Q: The target is the STAS domain-containing protein from a Planctomycetales bacterium, and the binder is a 94-residue minibinder. Structures and binding effects alike are computed by a model, not measured.
Target sequence: MKRRNVLDIDLLDDAIFVTPKQNIGSLMDLELRDACAELNKVVDDNQVRYAIVDLAHLNYFGSSVLDWMISLWKHVKLQNGGLALCNVSPVGMEILQTSNLDSRWTIAGTRAEALAKLRENEPADSE
Starting binder sequence: MLKLKFFDENGKELDVKAEVSSSDLEKIIDAVLEALEKIYDLEEDDGEYNVIEAKRKKMAFIFVKFRVNGEEKTLYVKAKIEGDEVKVTIKELN

Structure prediction before any mutation:
């Protein structure tokens, strides 16, 4: 069996680290749809609260990648969590600003910083 | 030596014999994939898979996609290290 190689994913407790590969921006719709559904299934099954999307390999991303990140964000919000980005390029930042997502998502320099910021902004006593 | 025990989504144990000599999650995933190839009669270049590791939980979530009689089948497989065993559950998504 051949390993699908579009996302590097690591689940650590209630946080998931997702690193899209450089080819994700040119994927066929079906391949991205499958990767998204698989990720969301695991997020739901494990009550994942924090998603850290590492954009180190993407200088640019289109609407399909943005929609995928919005979908992931909705799933972690169900657990009273959030989504953060790290390693965002200047072009990536312009895309986020044009979409008004730069004010909605945490943006940090590194994966560790992104997660720390999400945990600090955790709603006090969200019971 | 860890024994791999395989179950369907209803909790029925499958008659599959598999072992792994390591508690390293990557080697356990390789053993699970090897066993799945035997269970579903797959060759090395048949199908594709994705893995999401949860090392702290001692778990792996494996998605396997292959074709049977022209129809695509997708498996959702959970592997968890429990003591001296690895519990593997197989759920057919379609």
The first variant carries Asn50→Glu, in strand 3 of the binder. How does it fare?

A: It ranks far lower than the starting design, which remains the incumbent. Binder Asn50 hydrogen-bonds to the target's Glu38. With glutamate there, the model no longer places the binder with confidence, so no new contact can be read. A likely reason is repulsion, since the substitution sets a negative side chain where its partner is also negative.

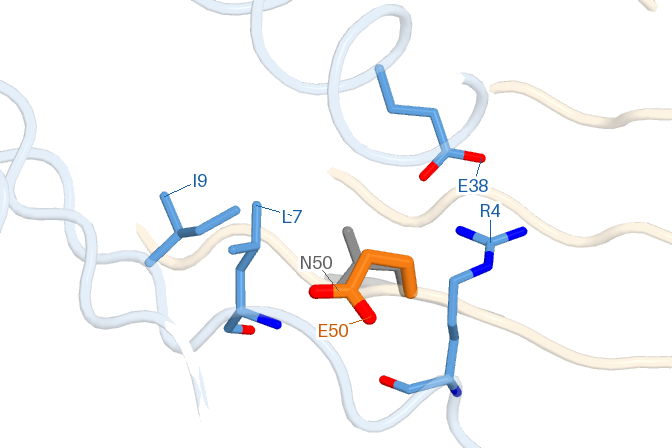
Close-up of Asn50→Glu, with the old side chain in gray, the new one in orange and the target's Arg4, Leu7, Ile9 and Glu38 in blue. These views use one predicted model apiece and draw its polar contacts as dashes; the description keeps to bonds found in a majority of the models.

Q: Next is Asp46→Leu, in the loop before strand 3. What does the calculation say?

A: The predicted effect is negative, and the incumbent stays. Asp46 makes only slight contact with the target's Met1, while Leu46 rests against it more fully. Elsewhere, binder Lys57 loses its hydrogen bond to the target's Asn46. The added greasy contact would suggest a gain, so the local picture doesn't explain the result. One possibility is that a negative charge is useful near the target's basic Lys2, Arg3 and Arg4.

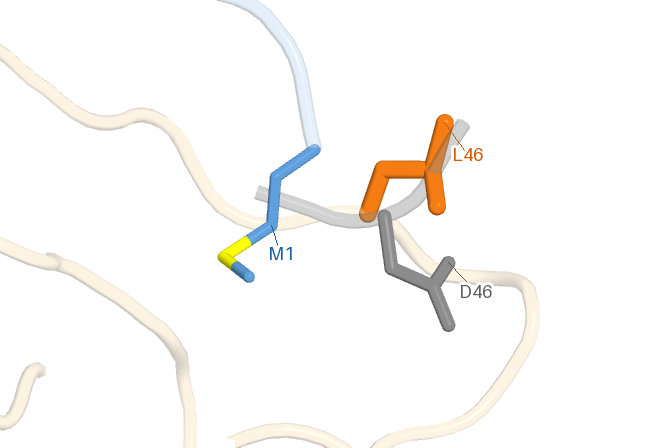
Close-up of Asp46→Leu with the target's Met1.

Q: One position earlier in the same loop, what happens with Asp45→Arg?

A: Predicted binding is weaker, and the substitution is not kept. Asp45 only grazes the target's Met1, and Arg45 finds no steady partner at all. Nearby, binder Glu44 loses its backbone-to-backbone hydrogen bond with Met1, and Val64 loses its contact with the same residue. Charge probably contributes: the change puts a positive side chain near a target segment that is already rich in positive ones.

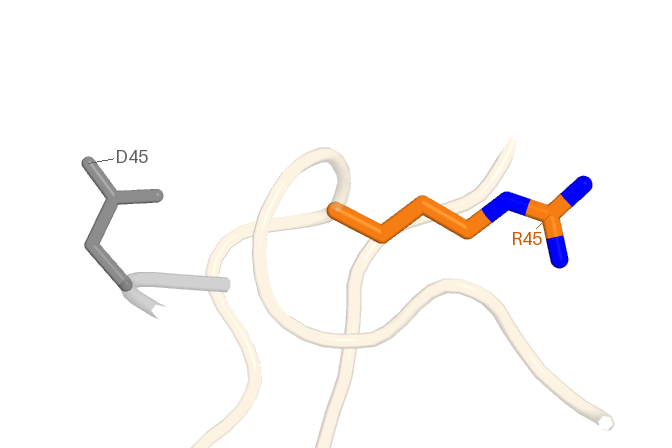
Close-up of Asp45→Arg, with the old binder laid onto the new pose and no target residue close enough to be drawn.

Q: Now Tyr76→Glu, in strand 5. Does it help or hurt?

A: It helps: predicted affinity rises, and this variant becomes the incumbent. Tyr76 lies against the target's Lys41 and Asp45 and hydrogen-bonds to Asp45. Glu76 instead forms a salt bridge with Lys41, though it also sits near the like-charged Asp45. Two contacts disappear elsewhere, Lys57 with the target's Asn46 and Phe63 with Lys41. The new charge pairing with Lys41 plausibly outweighs these costs.

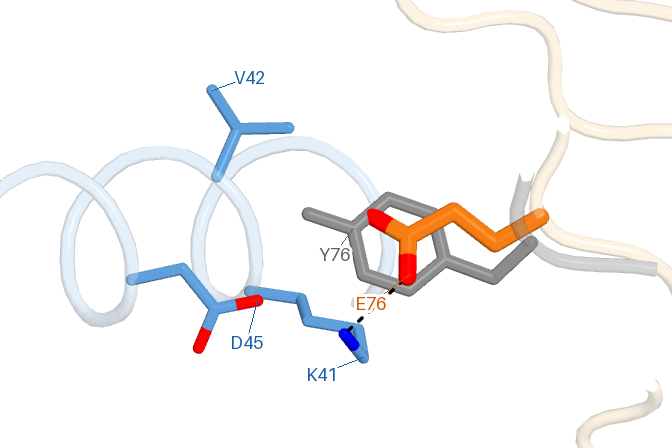
Close-up of Tyr76→Glu with the target's Lys41, Val42 and Asp45.

Q: With Glu76 in place, the next variant has Glu53→Arg, in strand 3. Where does it rank?

A: Higher than the incumbent, so Arg53 is carried forward. Glu53 contributes a backbone-to-backbone hydrogen bond with the target's Leu11. Arg53 keeps that, adds another with Ile9, and forms a salt bridge with Asp10, although it also comes close to the like-charged Arg3. The likely benefit is replacing a negative side chain near Asp10 with one of opposite charge.

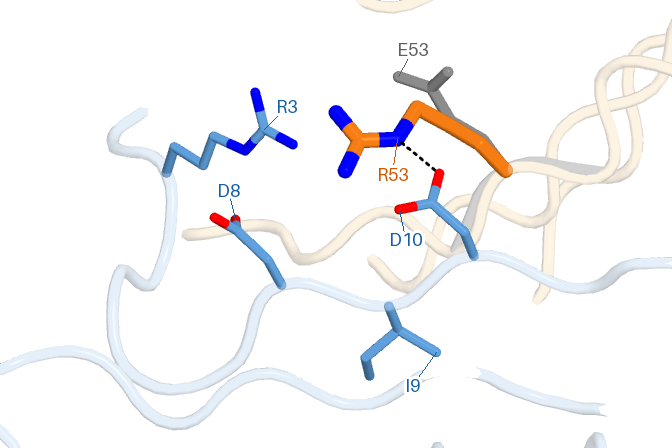
Close-up of Glu53→Arg with the target's Arg3, Asp8, Ile9 and Asp10.

Q: The same position changes again, Arg53→Tyr. What is the outcome?

A: This variant is favored by the calculation and becomes the incumbent, now with Tyr53 and Glu76. The salt bridge with the target's Asp10 goes, but so does the crowding of like charges at Arg3. Tyr53 hydrogen-bonds to Arg3, lies against Asp10 and keeps both backbone pairings, with Ile9 and Leu11. Nearby, binder Val51 now touches Arg3 and Lys55 engages Asp10, while Arg56 no longer rests against Asp13. A neutral aromatic ring with a polar hydroxyl may suit this spot because it can serve both charged neighbors without repelling either.

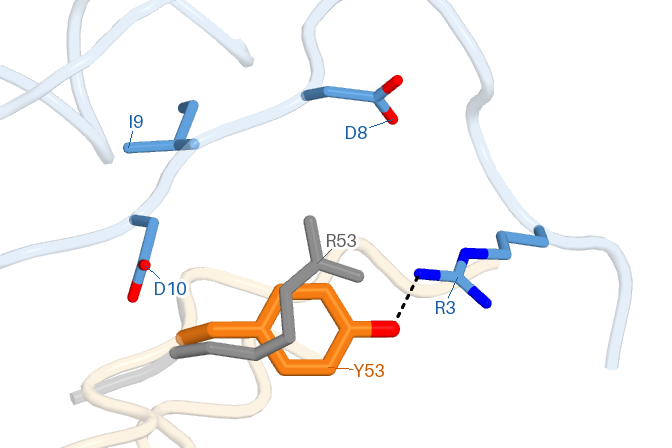
Close-up of Arg53→Tyr with the target's Arg3, Asp8, Ile9 and Asp10.

Q: What about Glu48→Asp, at the start of strand 3?

A: There is essentially no change in predicted binding, and the incumbent keeps Glu48. The glutamate forms a salt bridge with the target's Arg4 and sits near the like-charged Asp34. Asp48 retains the salt bridge and also touches Lys2 and Arg4, while the backbone of binder Phe63 gains a hydrogen bond to Arg4. The two side chains carry the same charge, which probably explains why they are so nearly interchangeable.

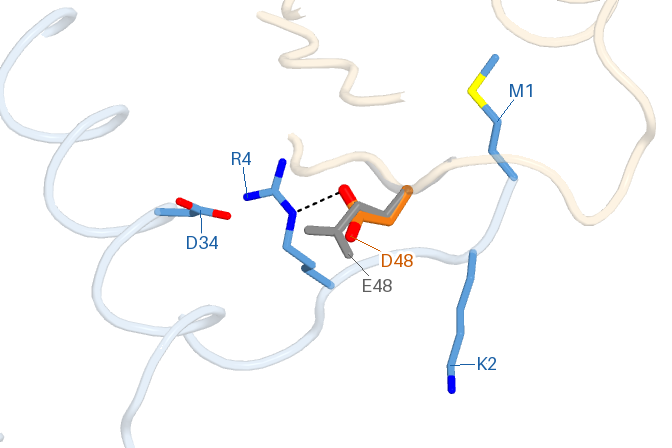
Close-up of Glu48→Asp with the target's Met1, Lys2, Arg4 and Asp34.

Q: Position 50 returns with Asn50→Gln. How does this one rank?

A: Level with the incumbent, which stays as it is. Asn50 touches the target's Arg4 and hydrogen-bonds to Glu38; the longer Gln50 hydrogen-bonds to the backbone of Leu7 instead. Contacts from binder Tyr53 and Lys55 to the target's Asp10 are lost. The side chain remains a neutral amide, which may be why the variant avoids the large predicted loss seen with glutamate.

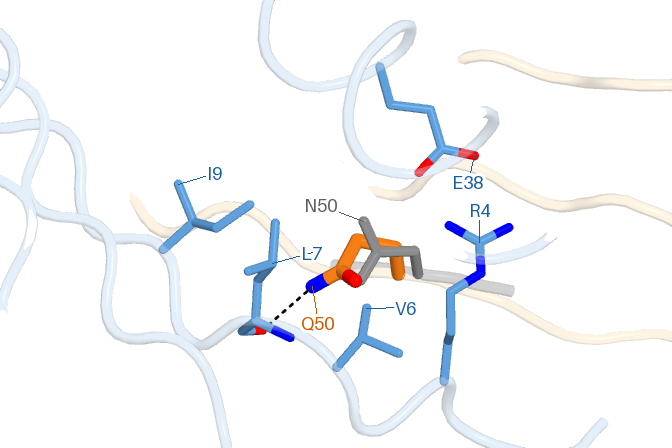
Close-up of Asn50→Gln with the target's Arg4, Val6, Leu7, Ile9 and Glu38.

Q: Ile52→Asn is also in strand 3. What is its predicted effect?

A: Strongly negative; the incumbent holds. Ile52 nestles against the target's Ile9 and Val42, and with asparagine the model loses a confident placement of the binder. The inference is simple: a polar side chain is a poor replacement for a greasy one between two greasy neighbors.

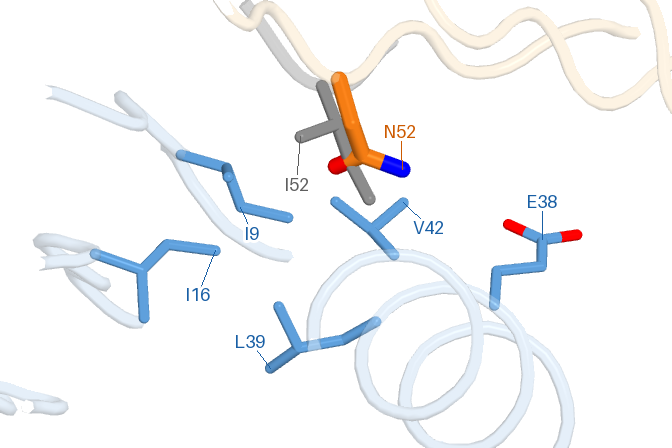
Close-up of Ile52→Asn with the target's Ile9, Ile16, Glu38, Leu39 and Val42.

Q: In strand 4, how does Lys65→Asn do?

A: It is disfavored by the calculation, and Lys65 stays. The lysine forms a salt bridge with the target's Asp34 despite sitting near the like-charged Arg4. Asn65 hydrogen-bonds to Arg4 but gives up the salt bridge, and binder Lys55 loses its contacts with Asp10. Losing the positive charge opposite Asp34 is the likeliest cost.

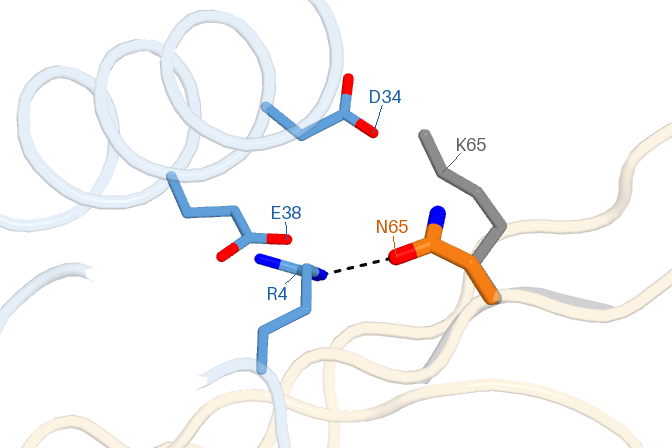
Close-up of Lys65→Asn with the target's Arg4, Asp34 and Glu38.

Q: Then Tyr49→Arg, in strand 3, beside position 48. Stronger or weaker?

A: Predicted binding is much weaker, and the incumbent is unchanged. Tyr49 lies across the target's Met1, Lys2 and Arg3, and its backbone pairs with Lys2 and Arg4. The arginine variant has no placement the model trusts. Here the substitution swaps a broad aromatic surface for a positive charge amid basic residues, so repulsion is a reasonable inference.

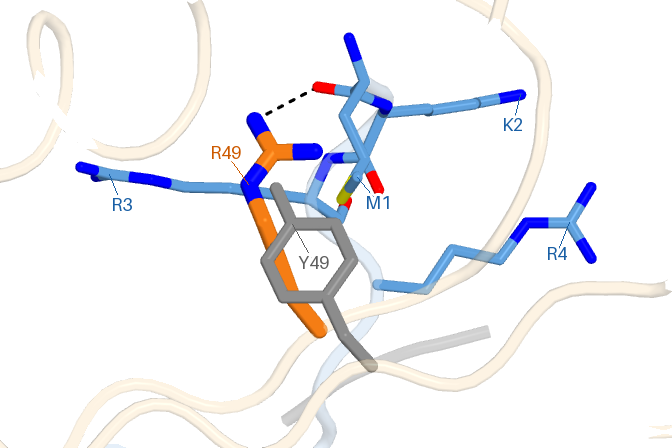
Close-up of Tyr49→Arg with the target's Met1, Lys2, Arg3 and Arg4.

Q: Phe61→Arg places the same kind of side chain in strand 4. What results?

A: Predicted affinity falls sharply, so Phe61 remains. The phenylalanine fits against the target's Leu11 and Val42. Arg61 keeps contact with Val42 and gains a salt bridge with Asp45, but leaves Leu11. Farther away, the target's Arg3 loses contacts with binder Glu26, Val51 and Tyr53. The new salt bridge apparently doesn't repay the lost greasy, aromatic contact.

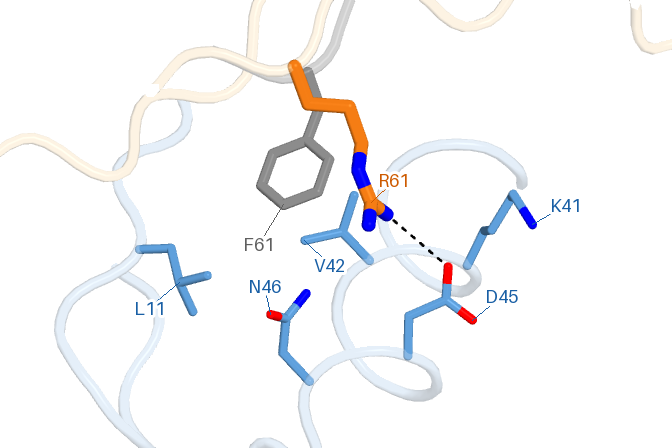
Close-up of Phe61→Arg with the target's Leu11, Lys41, Val42, Asp45 and Asn46.

Q: Glu76, already in the incumbent, is shortened in Glu76→Asp. Does that matter?

A: A great deal, by prediction: the variant ranks far lower, and Glu76 is retained. Yet Asp76 still forms the salt bridge with the target's Lys41 and still sits near Asp45. The recorded losses lie elsewhere, where binder Glu26 and Val51 let go of Arg3 and Asn50 leaves Arg4. The shorter side chain may fit less well, but the contacts at this position don't account for so large a drop.

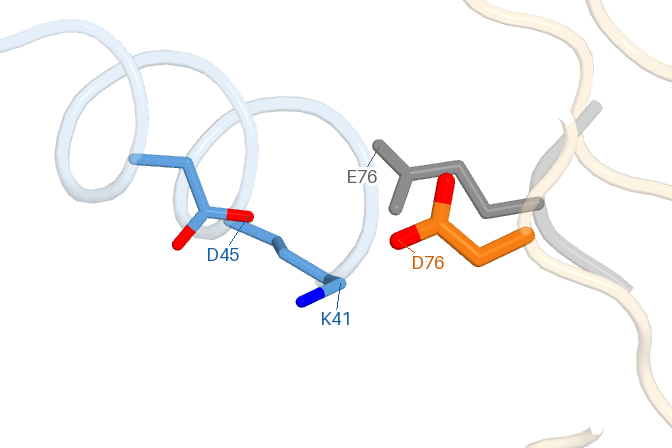
Close-up of Glu76→Asp with the target's Lys41 and Asp45.

Q: Gly47→Ala adds a single methyl group in the loop before strand 3. What does it do?

A: It makes the design rank lower, and the incumbent keeps glycine. The backbone pairing with the target's Lys2 survives, and Ala47 even touches Met1. However, binder Glu26, Val51 and Tyr53 all lose their contacts with Arg3. Glycine tolerates backbone shapes that alanine doesn't, so the loop may need that freedom, though the contacts cannot confirm it.

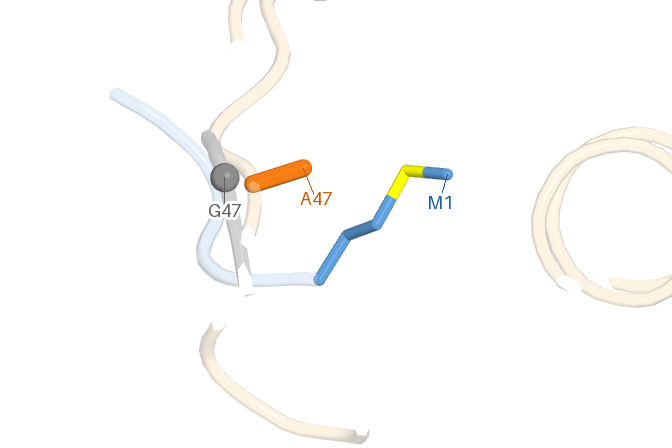
Close-up of Gly47→Ala with the target's Met1.

Q: Near the binder's C-terminus, how does Leu93→Tyr compare?

A: Unfavorably: the predicted effect is negative, and Leu93 stays. Leucine rests against the target's Lys41; tyrosine does the same and adds a hydrogen bond to it. On contacts alone this looks like an improvement, so they leave the result unexplained.

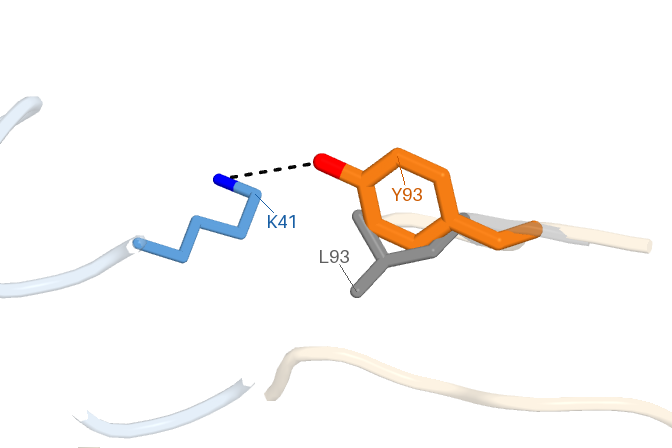
Close-up of Leu93→Tyr with the target's Lys41.

Q: Position 48 is tried once more, as Glu48→Asn. Where does it land?

A: On a par with the incumbent, which is kept. The salt bridge with the target's Arg4 gives way to a hydrogen bond and direct contact with the same residue, and the crowding near Asp34 is relieved. Binder Lys65 still touches Asp34 but loses its salt bridge there. Relief from like charge may offset the lost pairing, in keeping with the tolerance seen for aspartate.

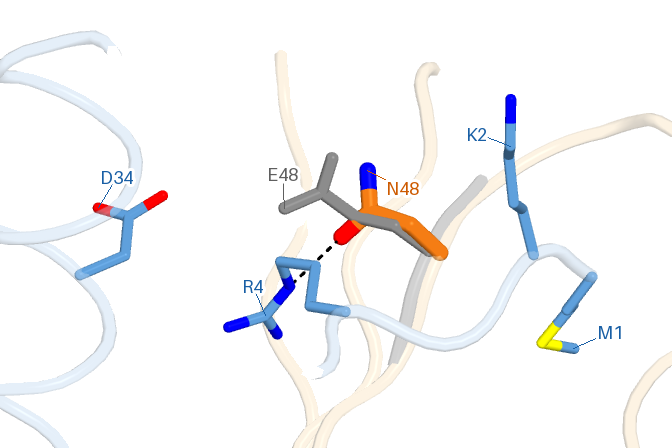
Close-up of Glu48→Asn with the target's Met1, Lys2, Arg4 and Asp34.

Q: And Arg56→Leu, in the loop after strand 3?

A: The calculation disfavors it heavily, and Arg56 stays. The arginine lies against the target's Leu12 and forms a salt bridge with Asp13. With leucine, the model has no confident placement. Leucine could still offer greasy contact but cannot pair with Asp13's charge, which is the probable weakness.

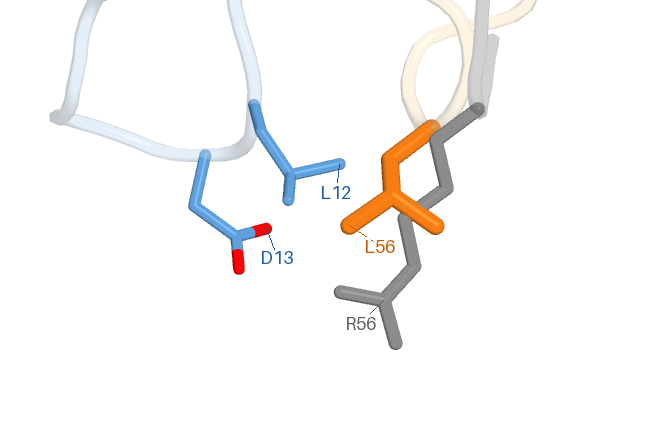
Close-up of Arg56→Leu with the target's Leu12 and Asp13.

Q: Which design ranks highest overall?

A: The one with Tyr76→Glu plus Glu53→Tyr, the latter reached through arginine. It ranks far higher than the starting design by prediction; whether it binds in reality is unknown.
Final binder sequence: MLKLKFFDENGKELDVKAEVSSSDLEKIIDAVLEALEKIYDLEEDDGEYNVIYAKRKKMAFIFVKFRVNGEEKTLEVKAKIEGDEVKVTIKELN

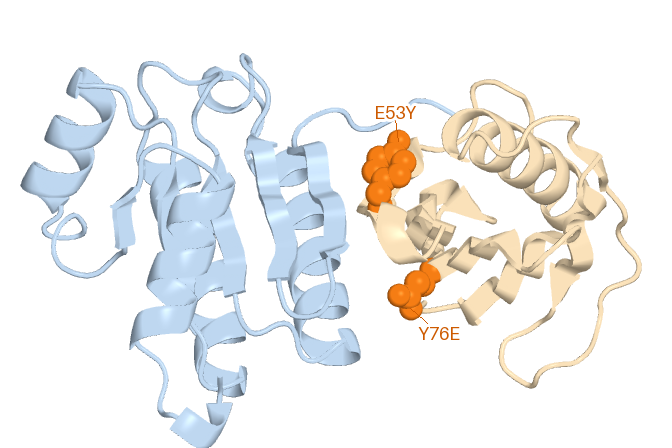
The whole final complex, with the target in pale blue, the binder in pale orange and the side chains that differ from the start shown as orange spheres.

Q: What, then, does this target want from a binder?

A: The predictions favor a greasy core with matched charges around it. Ile52 and Phe61 supply that core against the target's Ile9, Leu11 and Val42, and a polar or charged replacement there is costly. Tyr49 offers an aromatic surface to the basic Met1–Arg3 stretch, where arginine fares badly.

Around the core, charge should answer charge. Arg56 faces Asp13, Lys65 faces Asp34, and Glu76 faces Lys41, where aspartate is a poor stand-in even though it has the same charge. Position 53, between Arg3 and Asp10, does better with arginine than glutamate, and better still with tyrosine. Position 50 accepts a neutral amide, asparagine or glutamine, but not glutamate beside Glu38. Position 48 is forgiving: glutamate, aspartate and asparagine rank alike.

The predictions also favor keeping Asp45, Asp46, Gly47 and Leu93, though the reasons are less certain. Leu46 and Tyr93 both add local contact and still rank lower, a reminder that more contact at one residue doesn't guarantee stronger predicted binding.